The target is a winged helix-turn-helix domain-containing protein from Cyanophyceae.

Target sequence: MTYLEFNILHLLANYPDRAWSRQQIIEKIWGWNCNNPGDEQIVSVHIAQIRKKLSQVDAAAAQLIKTVRNYGYRFDRPPICENTLNQNVS

Starting minibinder sequence: HLMRILNQLAEAAVITFIMLFKARRQGKSKSGFIRTVERTARRSNSKVEKIFLRRVARRLKKEEDKVSSRFFFILVYVKIALKTIVEVALENQ

Co-folded model of the target and the binder:
Amino acid sequence: MTYLEFNILHLLANYPDRAWSRQQIIEKIWGWNCNNPGDEQIVSVHIAQIRKKLSQVDAAAAQLIKTVRNYGYRFDRPPICENTLNQNVS
Amino acid sequence: HLMRILNQLAEAAVITFIMLFKARRQGKSKSGFIRTVERTARRSNSKVEKIFLRRVARRLKKEEDKVSSRFFFILVYVKIALKTIVEVALENQ
């Protein structure tokens, strides 16, 4: 489980901001086309476990993995808050 | 068994990943990240874990000047860590 969780984290982190479908994650991590009705639920369970481990020390770290509604997950780059032009002072 | 070593090293890698993101939020530099990995290695009671973490720290030092962003340096850590987990686990099975 823990090695599996790190593999999922590695997959997502190697392509920041790329959305991965649940099926794509299954194929990359397990190496097979999954054909069982619960296969996509397994991804959701492991993502929850990864998020839980990330939040144990830093709640903001859990936000690095974003849910893409009705699709899958992505590793989100933390926003670089750089105001190259100061917003107009008002 | 190989799987037991893989899981042990992966757990250490996840914990270290979390520590690096915490260090980033605390404003630590890339060299501070490397020192965090080295400190974790010194505190470990596991021979294979020490080998893994020290090797990761060495590899991070080689990459320090190639990446300007602290965020992307953490992603470099993730790449190095997975490769190093497999190497160290195979060497010590």

All structures and effects on binding described here are computed rather than measured, so they may be mistaken.

What happens when the starting binder takes N7->L and A10->S in helix 1, along with V78->S in helix 4? The result is a much poorer predicted binder, and the start remains the working design. Originally, binder N7 hydrogen-bonds to the backbone of target Y3, A10 rests against that same tyrosine, and V78 meets target H10. The edited binder cannot be placed reliably on the target. Losing a hydrogen bond while making nonpolar contacts polar could explain this, but no single edit can be blamed.

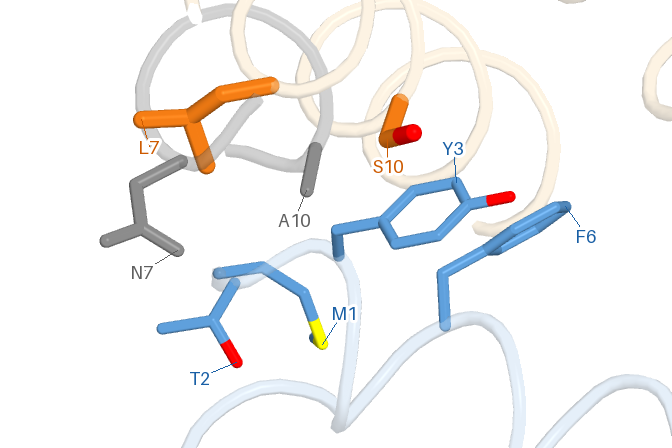
Binder edits A10->S and N7->L near target M1, T2, Y3 and F6, with old side chains gray, new ones orange and target residues blue. Dashes in these pictures mark polar contacts in a single prediction; a bond that most other predictions lack is treated as absent in the text.

How does K79->S, in helix 4, affect the design? It makes a much poorer predicted binder, so the lysine stays. Binder K79 only grazes target H10 and N14, yet with serine there is no dependable model of the complex. Such light contacts do not explain so large a loss, though serine's weaker tendency to form a helix might contribute.

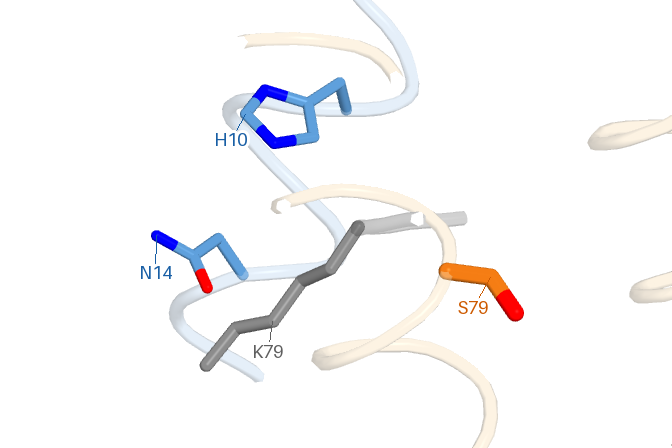
Binder edit K79->S beside target H10 and N14.

What comes of F72->D, also in helix 4? This variant is a much better predicted binder and becomes the working design. The phenylalanine makes only glancing contact with target P16 and R77, whereas the aspartate forms a salt bridge with R77. The likely benefit is that an underused hydrophobic ring gives way to a negative charge, which complements the arginine on this target loop.

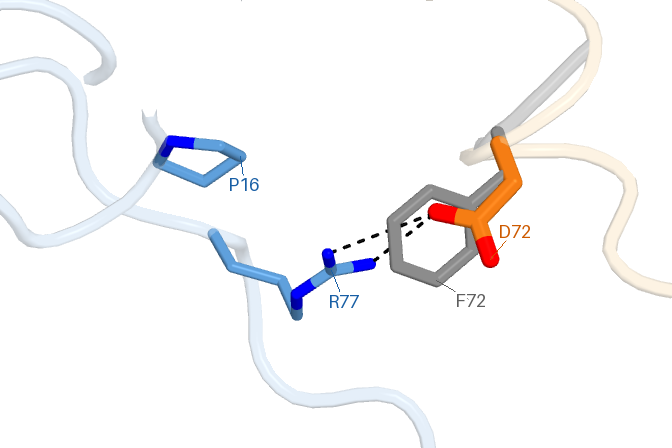
Binder edit F72->D with target P16 and R77.

With D72 in place, what do F21->Y and R25->Y in helix 1 and L82->S in helix 4 do? They give about as good a predicted binder as before and are not kept. Binder Y21 retains the phenylalanine's contacts with target A60, A61, L64 and P78. Y25 gives up the salt bridge to target D58 and just brushes P78. S82 still meets target F6 and H10 but no longer Y3 or N7, while binder A81 loses target F6 and V86 loses Y3. The contacts do not show why these losses cost so little.

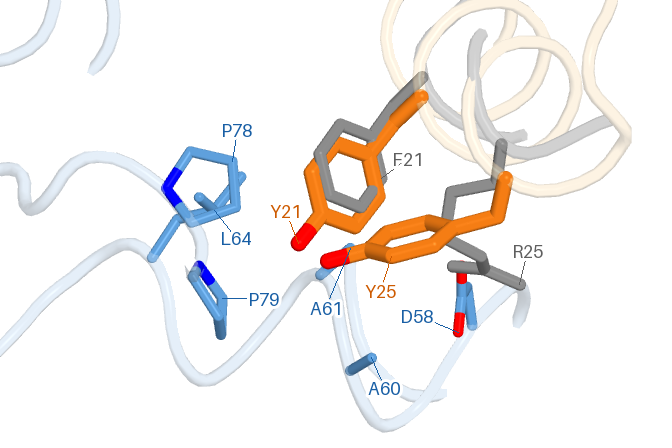
Binder edits F21->Y and R25->Y among target D58, A60, A61, L64 and P78.

How does the design fare with E11->P, A13->L and R25->F, all in helix 1? It is a far poorer predicted binder, and the edits are dropped. In the working design, E11 hydrogen-bonds to the backbone of target M1 and pairs with target K53, A13 sits against target F6, and R25 pairs with target D58. No trustworthy arrangement emerges afterward. Proline may disrupt the helix, leucine may crowd F6, and neither salt bridge can form, but this step cannot separate those effects.

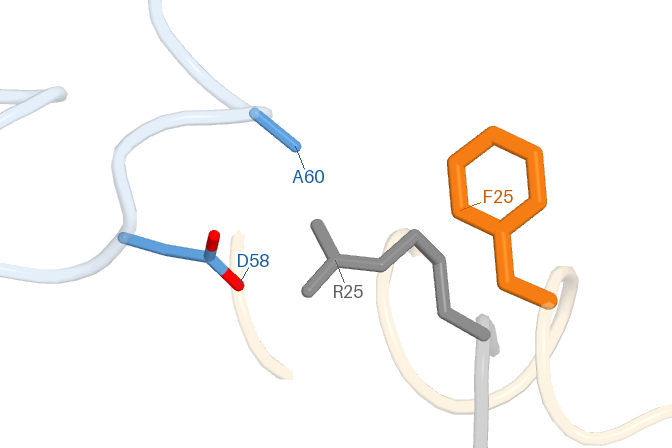
Binder edit R25->F near target D58 and A60.

What if helix 4 takes A81->L? A much poorer predicted binder results, so alanine is retained. Binder A81 lies against the ring of target F6, and the leucine version finds no convincing fit on the target. Where a methyl group already reaches its partner, there is probably too little room for a larger, branched side chain.

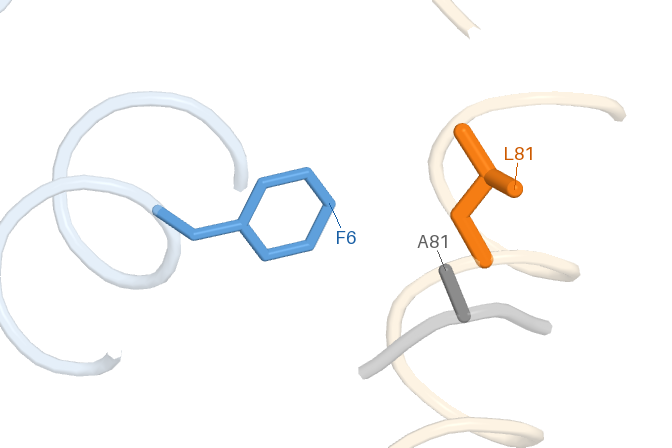
Binder edit A81->L next to target F6.

What does L75->R, in helix 4, do? The design becomes a much poorer predicted binder, and the edit is set aside. Binder L75 nestles against target P16 and F75. Arginine keeps the P16 contact and adds a hydrogen bond to the backbone of target N14, but it loses F75, and the salt bridge from binder D72 to target R77 disappears too. The new bond apparently cannot make up for the hydrophobic contact and the charge pair.

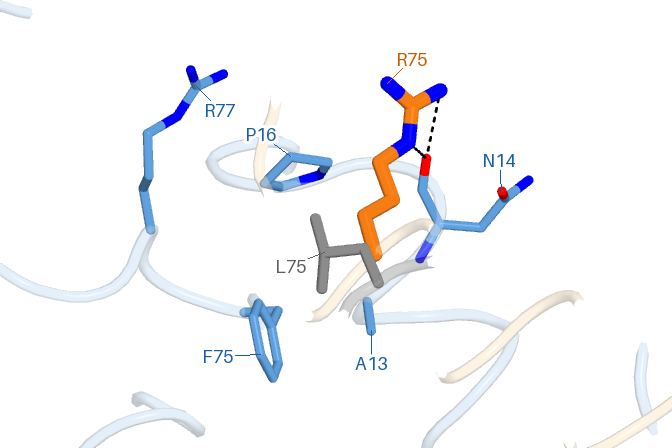
Binder edit L75->R with target N14, P16, F75 and R77.

And what about L75->Y at the same position? This too is a much poorer predicted binder than the working design, which keeps its leucine. Tyrosine loses the close fit against target P16 and F75, only skimming A13, P16 and R77. Binder F71 also parts from target F75 and P78, and binder F17 from target L54. Both replacements suggest that the site suits a compact nonpolar side chain, and that larger, more polar ones unsettle other contacts.

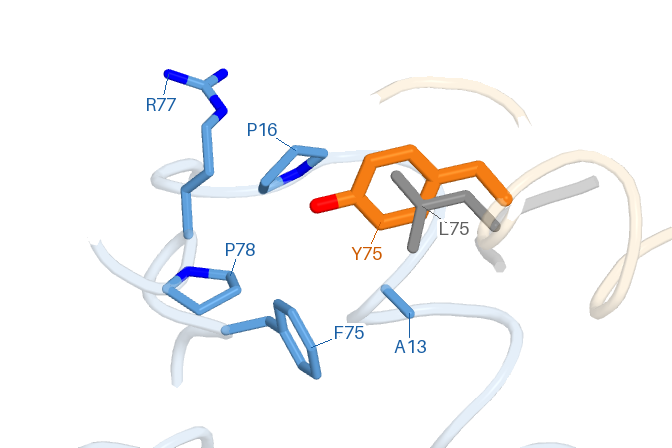
Binder edit L75->Y among target A13, P16, F75, R77 and P78.

What is the effect of E11->Q in helix 1? The glutamine version is a poorer predicted binder and is not carried forward. Binder E11 has a salt bridge to target K53 and a hydrogen bond to the backbone of target M1, while Q11 makes no lasting contact with the target. Since the side chains are close in size, the missing negative charge is the likely cause.

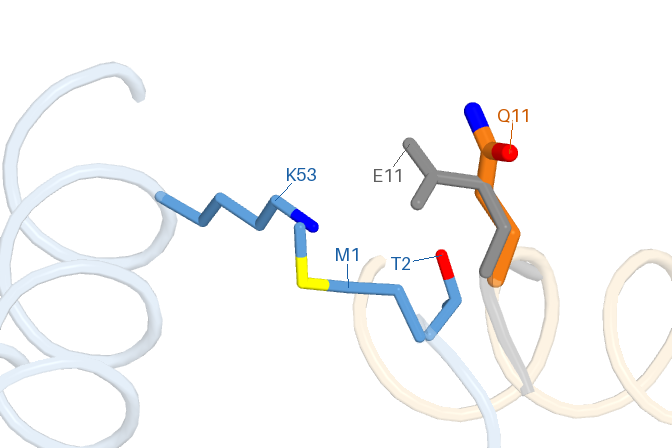
Binder edit E11->Q near target M1, T2 and K53.

How do N7->G, F21->V and R24->L work together in helix 1? They yield a far poorer predicted binder, leaving the working design unchanged. Binder N7 touches target T2 and hydrogen-bonds to the backbone of Y3, whereas glycine hardly reaches T2. Binder F21 spans target A60, A61, L64 and P78, of which valine keeps only L64. L24 trades the arginine's contact with target P78 for a faint one with C81. Binder R25 gains target A60, but E11 loses its salt bridge to K53. Reduced coverage and a more flexible helix are plausible causes, though each edit's share is unknown.

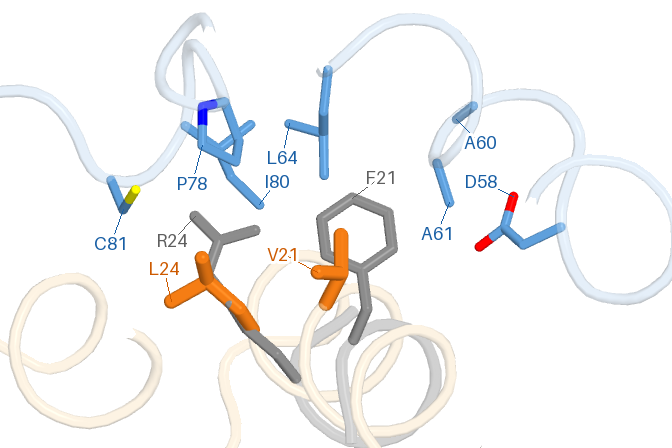
Binder edits F21->V and R24->L with target A60, A61, L64, P78 and C81.

What follows from I85->N in helix 4? The outcome is a poorer predicted binder, so isoleucine stays. Binder I85 leans on the rings of target Y3 and F6, while asparagine manages only a light touch on Y3. A polar amide seems a weak substitute for a branched hydrocarbon on this aromatic patch.

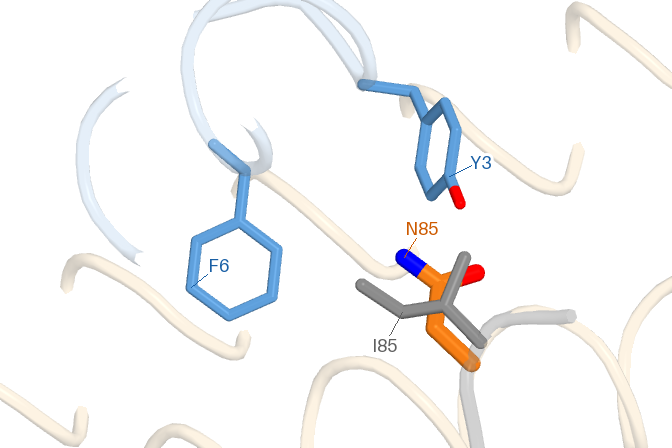
Binder edit I85->N beside target Y3 and F6.

Where do V14->L and F21->Y in helix 1, with L82->K in helix 4, leave the design? It is a better predicted binder, and all three edits enter the working design. Binder V14 contacts target M1 and K53, and L14 keeps only K53. Y21 holds on to target A60, A61 and L64 but not P78. K82 gives up the leucine's contacts with target Y3 and F6, stays against target N7 and H10, and adds a hydrogen bond to that asparagine. Elsewhere, binder R25 gains target A60 and F71 gains L64. Lysine's long stem and charged tip may suit these polar neighbors, but the credit belongs to the edits as a group.

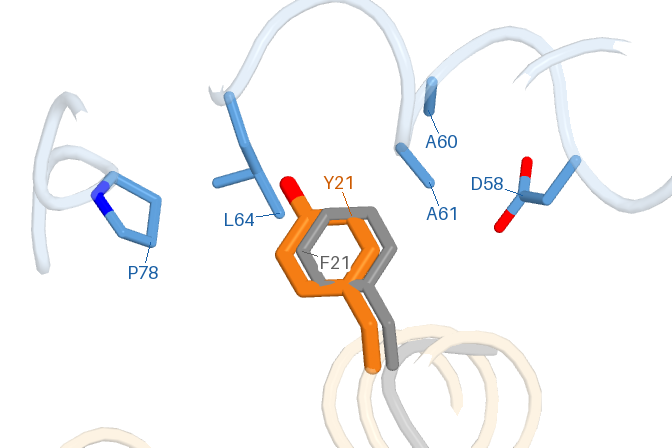
Binder edit F21->Y among target A60, A61, L64 and P78.

How does this working design respond to K22->Y in helix 1? It turns into a poorer predicted binder, and the edit is discarded. Binder K22 lightly touches target V57 and D58, while tyrosine only grazes D58. Farther away, binder K82 no longer rests against target N7. A positive charge near D58 may be useful, although these marginal contacts leave the reason uncertain.

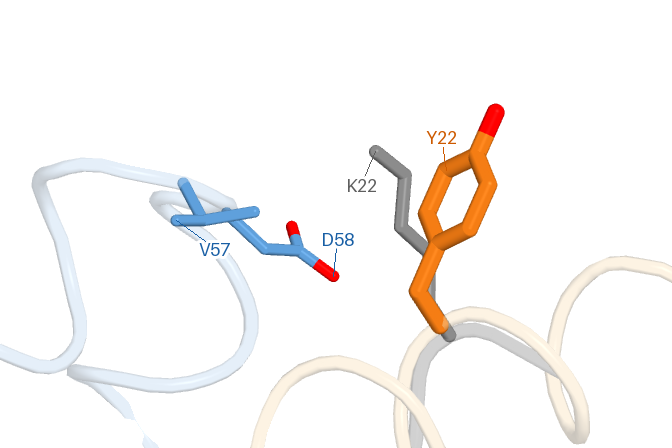
Binder edit K22->Y near target V57 and D58.

What happens with L6->V, near the beginning of helix 1? Valine gives a poorer predicted binder, so leucine remains. Either side chain contacts target Y3, and the differences appear elsewhere. Binder V78 gains target F6, but F71 loses target L64, and K82 loses both its hydrogen bond and its close fit with target N7. The shorter valine, which branches close to the backbone, may shift how the binder sits.

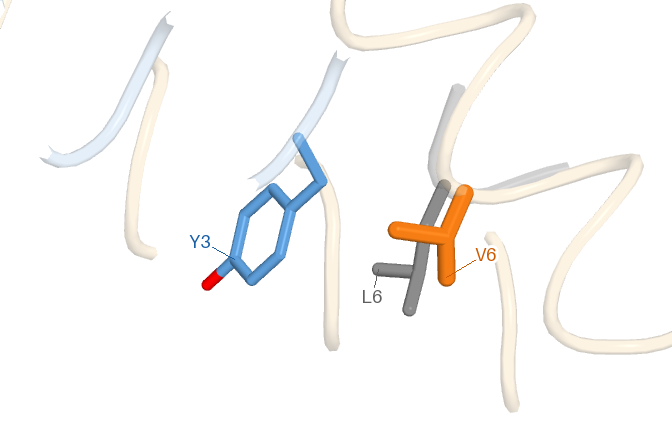
Binder edit L6->V next to target Y3.

What does I18->A, in helix 1, bring? The alanine variant is a better predicted binder and takes over as the working design. Despite its size, A18 keeps the isoleucine's contacts with target L54 and V57. Binder L14 moves from target K53 to F6 and L9, and binder N7 exchanges its packing against target T2 for a hydrogen bond to that residue's backbone. A smaller side chain plausibly lets the helix settle closer, bringing L14 onto a more hydrophobic surface.

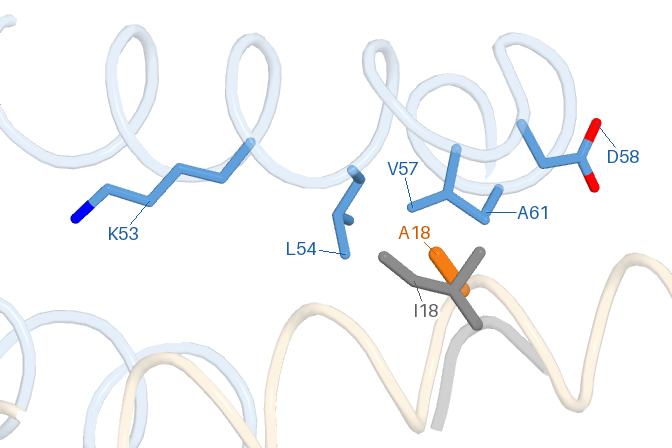
Binder edit I18->A with target K53, L54, V57 and D58.

How does K79->Y in helix 4 compare? It is neither a better nor a poorer predicted binder to any clear degree, and lysine is kept. Binder K79 brushes target H10 and N14, and tyrosine brushes only H10. Given the earlier result with serine, side-chain size may matter more than charge here, although the two edits are made on different working designs.

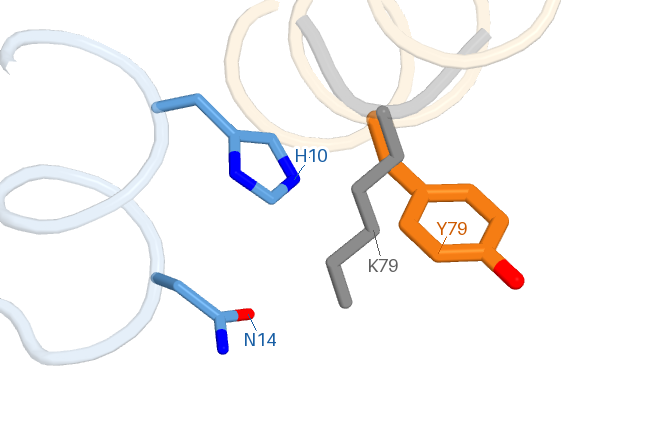
Binder edit K79->Y beside target H10 and N14.

What results from M19->K and R24->Y in helix 1, plus K82->Y in helix 4? This step produces a roughly equal predicted binder and is not adopted. Binder K19 contacts target V57 just as methionine does. Y24 lies against target P78, where arginine only skims P78 and E82. Binder Y82 loses the lysine's hydrogen bond to target N7, keeps H10 and adds F6. The added ring contacts may offset the lost bond.

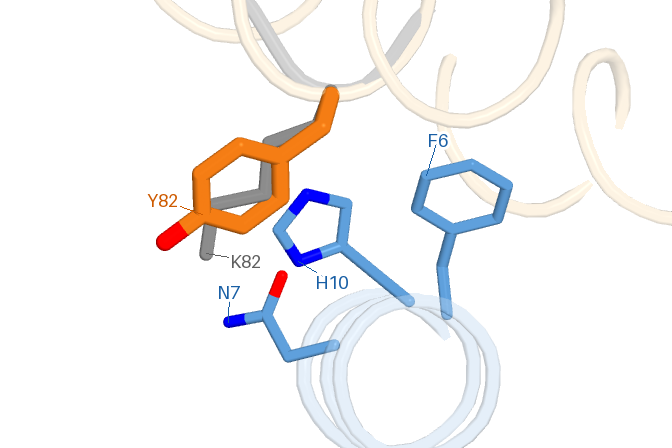
Binder edit K82->Y with target F6, N7 and H10.

What do L14->E and K22->R in helix 1 do alongside I85->L in helix 4? The variant is a comparable predicted binder, so the working design stands. Binder L14 contacts target F6 and L9. Glutamate loses L9 but keeps F6, hydrogen-bonds to its backbone and forms a salt bridge with target K53, while coming close to the negative charge of target E5. R22 preserves the lysine's packing and backbone hydrogen bond with target D58 and adds a bond to the backbone of V57. L85 covers target Y3 and F6 as isoleucine does. Binder A10 and K82 also gain target F6, and K79 gains target N14. Repulsion from E5 and the loss of L9 may cancel these gains.

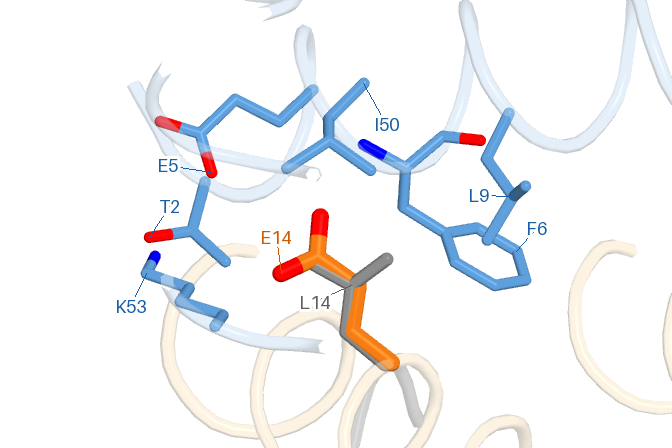
Binder edit L14->E among target E5, F6, L9 and K53.

The best design overall carries F72->D, V14->L, F21->Y, L82->K and I18->A. It is a much better predicted binder than the start, and its interface is modelled with confidence.

Final sequence: HLMRILNQLAEAALITFAMLYKARRQGKSKSGFIRTVERTARRSNSKVEKIFLRRVARRLKKEEDKVSSRFDFILVYVKIAKKTIVEVALENQ

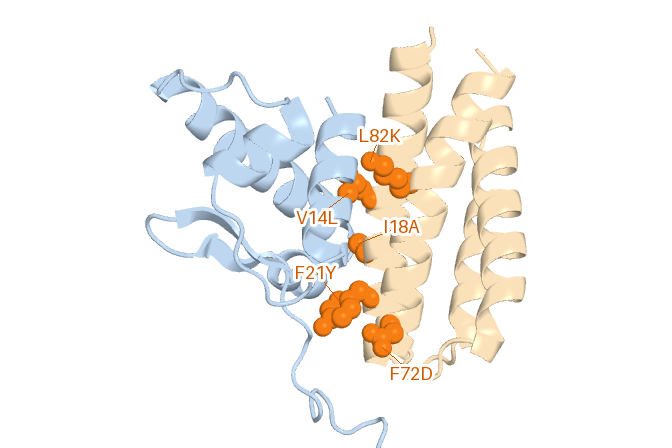
The whole final complex, with the target pale blue, the binder pale orange and side chains that differ from the start as orange spheres.

Against this target, the predictions favor a closely fitted, largely nonpolar face on binder helices 1 and 4. Binder L6, A10, A13, L14, A81 and I85 cover the region around target Y3 and F6, with leucine preferred to valine at 6, a small side chain at 81 and a hydrophobic one at 85. The rings of binder F17, Y21 and F71 gather around target L64, while alanine at 18 suits target L54 and V57, and leucine at 75 suits target F75.

Around that face, the predictions favor matched polar groups, most clearly aspartate at 72 opposite target R77. Glutamate is preferred to glutamine at 11, and lysine to tyrosine at 22. The best model also has binder N7 bonding to the backbone of target T2 and Y3, R25 pairing with target D58, and K82 bonding to target N7, though none of these is tested alone. The edits to avoid are those that put bulk at 81, arginine or tyrosine at 75, serine at 79 or asparagine at 85. Proline and glycine within helix 1 are also suspect, but that evidence comes only from combined edits.